A tryptophan side chain juts from a helix of our target, a MOSC domain-containing protein from Gammaproteobacteria. Around it lie a second tryptophan, leucines and charged residues, with strands and loops alongside. Facing this site is a helical minibinder of 90 residues.

Here is the target: MPTHVSRLFAWLNVWRADELQGRLIDIFVAPQAGAAMRRVTSADCIAGAGLDGDRYALGRGHWIKTDGCEVTLVAREDLERATRRGGQSFAEGEHRRNLVIEGIPLDALRRRRVRIGEVLFEFHRLRPPCGYLDRLLQPGAGKALGRGAGVGLRVLEAGRIRVGDPVQVLQPDGASGETPDQR

And here is the starting binder: GLEGLSKAEQISVVLAQYKPLRRRVFAELMRNLAELLRAYREAAADGSMSPEEIAAEMEKYWQKIERVLDEMERIAKEKERKLEKIYKQP

That tryptophan is the target's Trp15. Every structure I describe is computed, and every effect rests on a model's assessment of the interface, with nothing measured. Edits are always to the binder, and each design is compared with the parent sequence, the best one so far.

We begin with Leu69Glu+Tyr87Phe, both in the binder's second helix. Leu69 rests against the target's Arg7, Leu8 and Trp11, while Tyr87 touches its Arg115 and hydrogen-bonds to its Gln168. This variant is predicted to lose a great deal of affinity. The model cannot place it on the target with confidence. A carboxylate among greasy side chains is a plausible cause, but the two edits are not separated here.

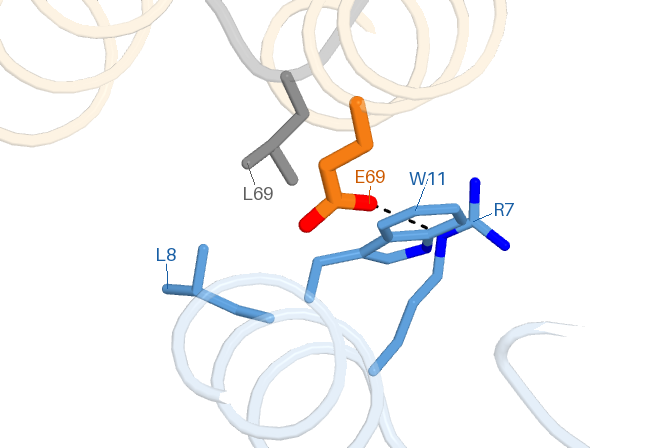
Leu69Glu beside target Arg7, Leu8 and Trp11, with the old side chain gray, the new one orange and target residues blue. In every panel, a dashed line is a polar contact in that particular model; the text goes by what most predictions agree on, which may be fewer bonds.

Next is Trp62Ser, on the same helix, where the indole covers the target's His4, Val5 and Leu8. The variant binds far worse, the model predicts. No reliable binding arrangement emerges, presumably because a small polar serine cannot replace that broad hydrophobic surface.

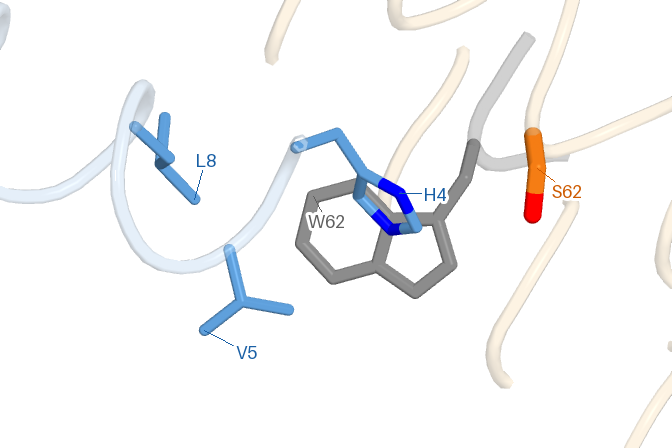
Trp62Ser with target His4, Val5 and Leu8.

Now consider Leu33Met+Glu66Val. Leu33, in the first helix, only grazes the target's Leu8. Glu66, in the second, hydrogen-bonds to target His4 and forms a salt bridge with Arg7. According to the prediction, the pair makes the binder worse at holding the target. Met33 settles against Leu8, but Val66 merely touches His4. The lost polar bonds probably outweigh the added packing.

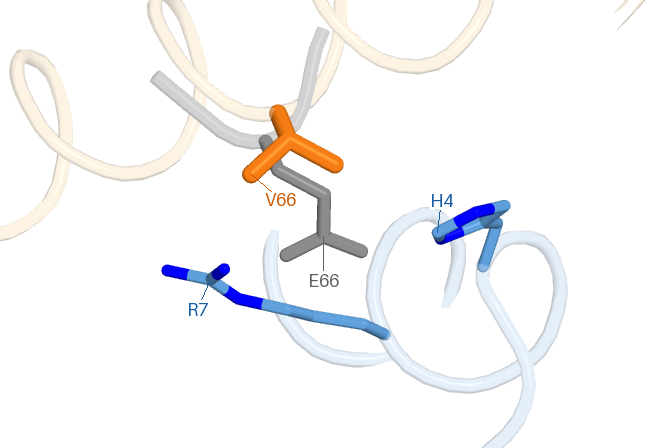
Glu66Val with target His4 and Arg7.

Lys82Ala changes a second-helix residue that has no lasting contact with the target. Swapping it in is expected to leave the binder about equally good. Alanine makes no steady contact either, which would explain the indifference, although binder Arg23 gains a salt bridge to target Glu19. The edit is not kept.

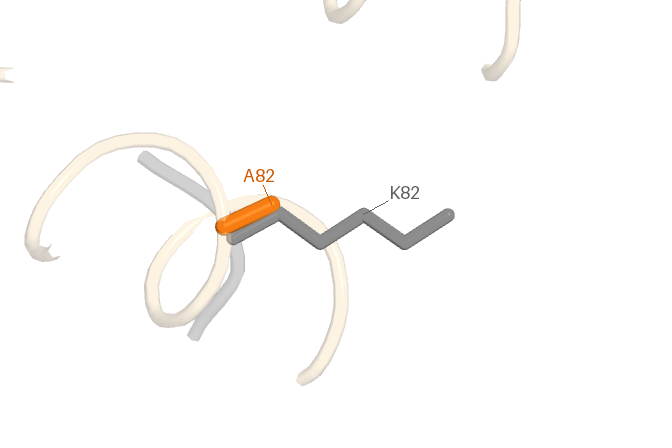
Lys82Ala, with no target residue near enough to draw.

In the first helix, Ser12Glu replaces a serine that brushes the target's Pro166. Computed affinity stands below that of the parent sequence. Glutamate touches the proline just as lightly, so the local contacts do not explain the drop. The cost may be indirect, since binder Ile11 leaves target Gly117 and binder Tyr87 loses its hydrogen bond.

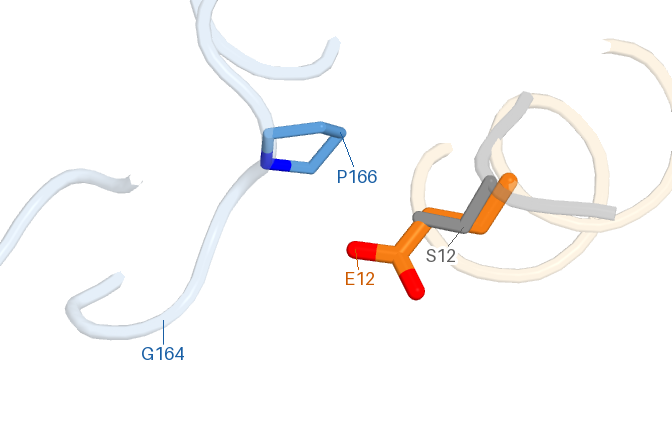
Ser12Glu near target Gly164 and Pro166.

Nearby, Lys7Gln replaces a lysine that lies against the target's Glu118 and pairs with its charge. We can expect this variant to lose affinity. Glutamine still touches Glu118 and hydrogen-bonds to its backbone, but cannot form the salt bridge. Other binder contacts with target Gly117 and Gln168 also lapse, suggesting that this edge loosens.

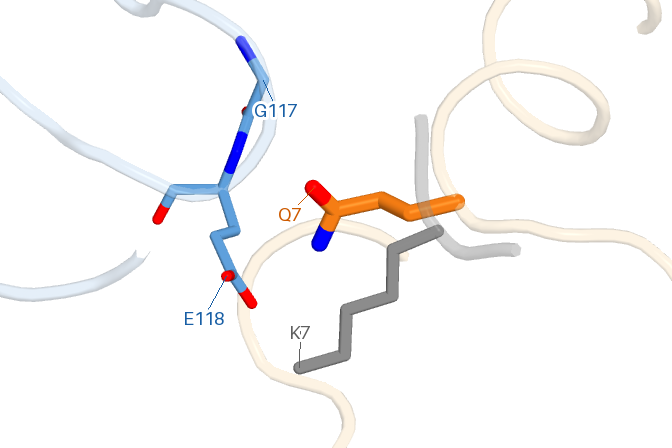
Lys7Gln with target Gly117 and Glu118.

Trp62Glu brings us back to the indole over the target's His4, Val5 and Leu8. Modelled binding is much worse. As with serine, the model finds no convincing complex. A longer, charged side chain is apparently no substitute for a large hydrophobic ring.

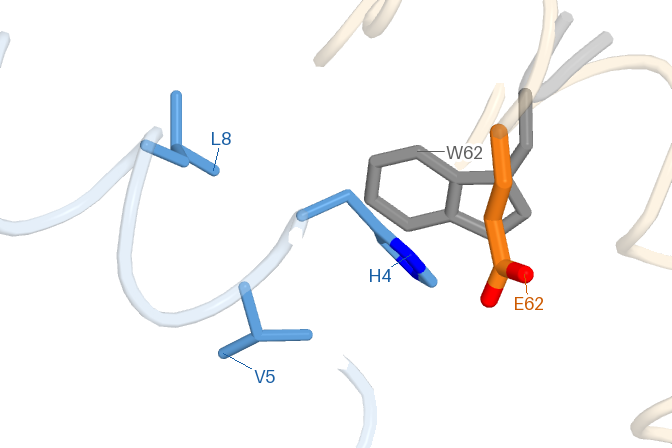
Trp62Glu with target His4, Val5 and Leu8.

Leu15Trp changes a first-helix leucine that leans on the target's Gln168. The prediction is that it makes the binder better at holding the target. The binder's new Trp15, distinct from the target's own Trp15, lies against target Glu19 and Gln21. Binder Val25 now meets target Trp15, and binder Lys79 bonds to the backbone of target Asp18. The larger ring seems to improve the seating enough to offset losing the Lys7 salt bridge. This design becomes the parent sequence.

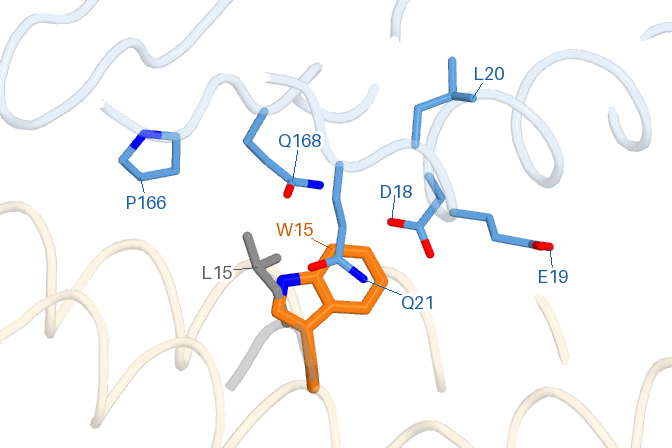
Leu15Trp among target Asp18, Glu19, Leu20, Gln21, Pro166 and Gln168.

Glu66Asp+Glu84Arg alters two second-helix glutamates. Glu66 engages target His4 and Arg7, while Glu84 pairs with target Arg115 and touches Leu170. Swapping these in is predicted to leave a far weaker binder. Asp66 keeps the polar bonds but loses its packing against His4. Arg84 finds target Glu157, yet puts a positive charge beside Arg115. Repulsion and shorter reach could both contribute.

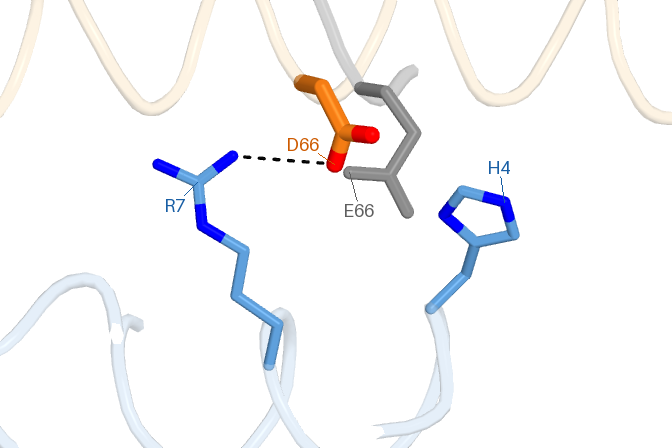
Glu66Asp with target His4 and Arg7.

Trp15Leu+Lys79Gln replaces the binder ring lying on target Glu19 and Gln21, and the lysine holding target Asp18 by both side chain and backbone. Predicted affinity stands far below that of the parent sequence. Leu15 touches target Gln21 and Gln168, and Gln79 has no stable partner. The drop is larger than the earlier gain from tryptophan, hinting that the lysine matters too.

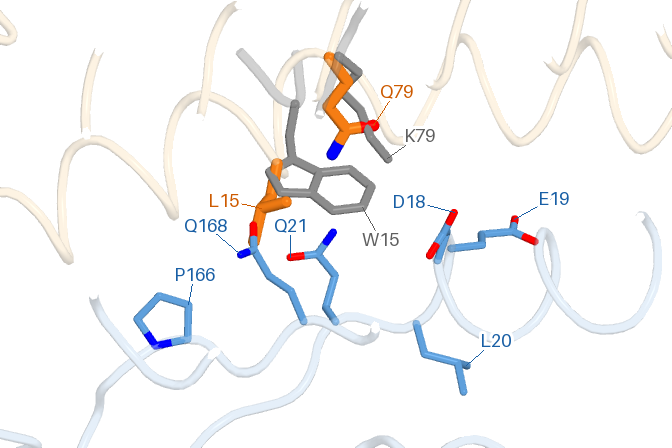
Trp15Leu+Lys79Gln with target Asp18, Glu19, Leu20, Gln21, Pro166 and Gln168.

Glu80Tyr sits where the second helix faces a target loop. The glutamate touches Leu170 and Gln171 there and hydrogen-bonds to the Gln171 backbone. The variant is computed to lose affinity. Tyrosine retains only Leu170, perhaps because its rigid ring cannot position a polar group for that backbone.

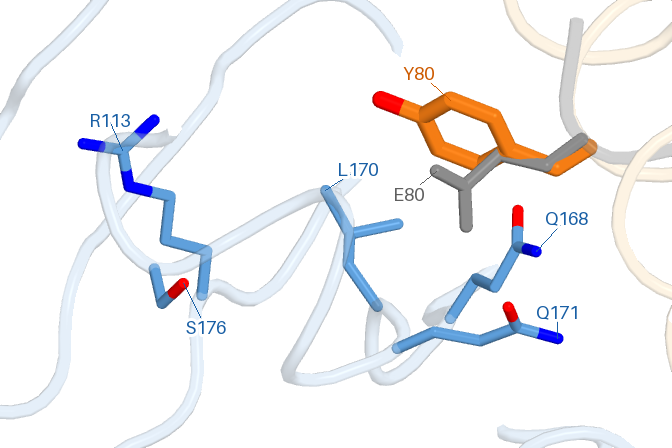
Glu80Tyr near target Arg113, Gln168, Leu170, Gln171 and Ser176.

Glu80Gln starts from the same glutamate, against target Leu170 and Gln171. This variant binds better, by the model's prediction. Glutamine preserves the packing and the backbone hydrogen bond, while binder Tyr87 shifts from target Gly117 to Gln168. A neutral amide may be easier to strip of water, or better suited to a loop carrying the acidic Asp173 and Glu178. We carry it forward.

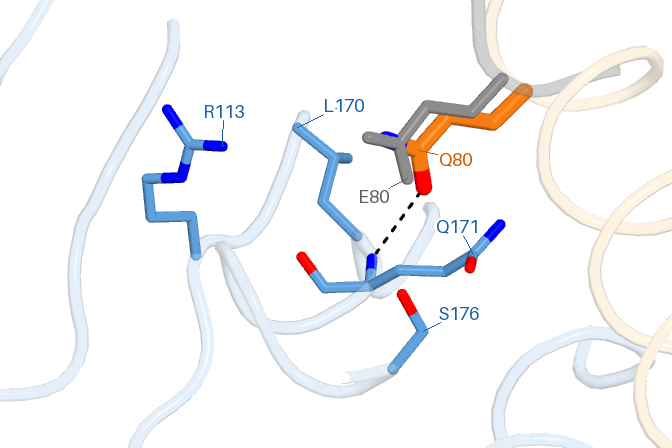
Glu80Gln near target Arg113, Leu170, Gln171 and Ser176.

Gln80Ser then changes that glutamine, with its contacts to target Leu170 and Gln171. According to the prediction, the binder becomes worse at holding the target. Serine scarcely reaches Gln171 and gives up the hydrogen bond, so neutrality seems insufficient without length.

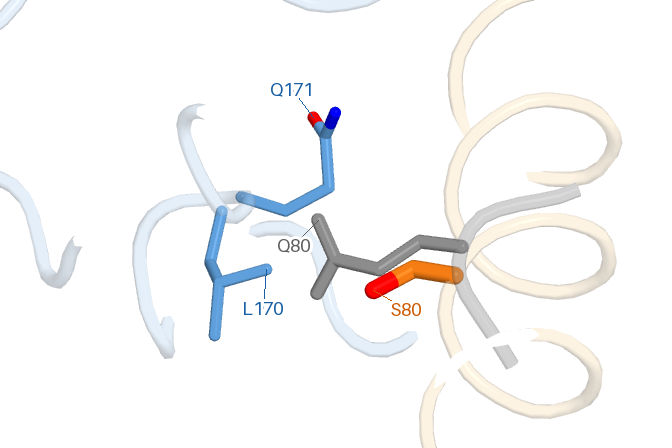
Gln80Ser with target Leu170 and Gln171.

Leu69Val+Lys79Val replaces the leucine against target Arg7, Leu8 and Trp11 and the lysine paired with target Asp18. These swaps are expected to leave a much weaker binder. Val69 misses Leu8, Val79 holds nothing steadily, and binder Val25 and Phe26 come away from target Trp15. Valine is short and a poorer helix former, so either edit could be responsible.

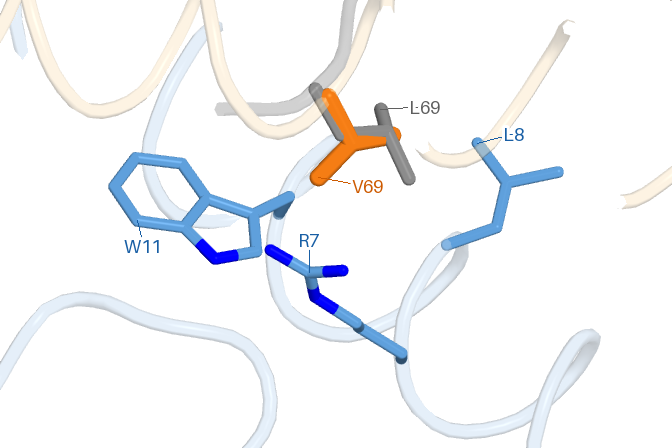
Leu69Val with target Arg7, Leu8 and Trp11.

Met72His+Tyr87Phe also lies in the second helix. Met72 touches target Trp11 and Trp15, and Tyr87 rests on target Arg115, Pro166 and Gln168. Modelled affinity stands above that of the parent sequence. His72 hydrogen-bonds to target Trp11 and Asp18 while fitting against Val14 and Trp15, and Phe87 keeps tyrosine's packing partners. The histidine's new bonds are a plausible explanation, though neither edit is tested alone. Both are kept.

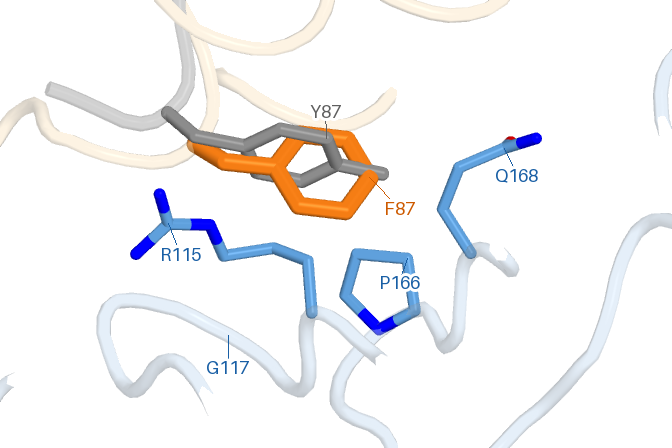
Tyr87Phe with target Arg115, Gly117, Pro166 and Gln168.

The best design overall is therefore Leu15Trp+Met72His+Glu80Gln+Tyr87Phe, with a confidently modelled interface and predicted binding far better than at the start.

Its sequence is: GLEGLSKAEQISVVWAQYKPLRRRVFAELMRNLAELLRAYREAAADGSMSPEEIAAEMEKYWQKIERVLDEHERIAKEKQRKLEKIFKQP

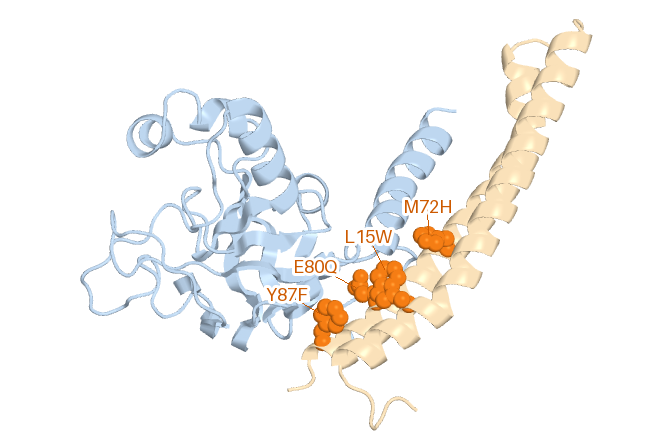
The whole final complex, with the target pale blue, the binder pale orange and side chains that differ from the start as orange spheres.

So what does this target want? Along its helical face, the predictions favor a large hydrophobic ring at binder position 62, over target His4 and Leu8, and probably leucine at 69. Binder Phe26 and Leu29 cover the target's tryptophans, while the acidic Glu66, Asp70 and Glu73 surround target Arg7. Near target Asp18 and Glu19, they favor tryptophan at binder position 15, and the best design adds positive charges from Arg22 and Lys79 and a hydrogen-bonding histidine at 72.

Toward the strands and loop, they favor a long, neutral amide at binder position 80, with an aromatic ring at 87 and probably an acid at 84 facing target Arg115. They disfavor small or charged replacements at 62, tyrosine or serine at 80, and glutamate at 12. Less certainly, since these edits come in pairs, they argue against charging or shortening 69, shortening 66, removing the charge at 79, or placing a positive charge at 84.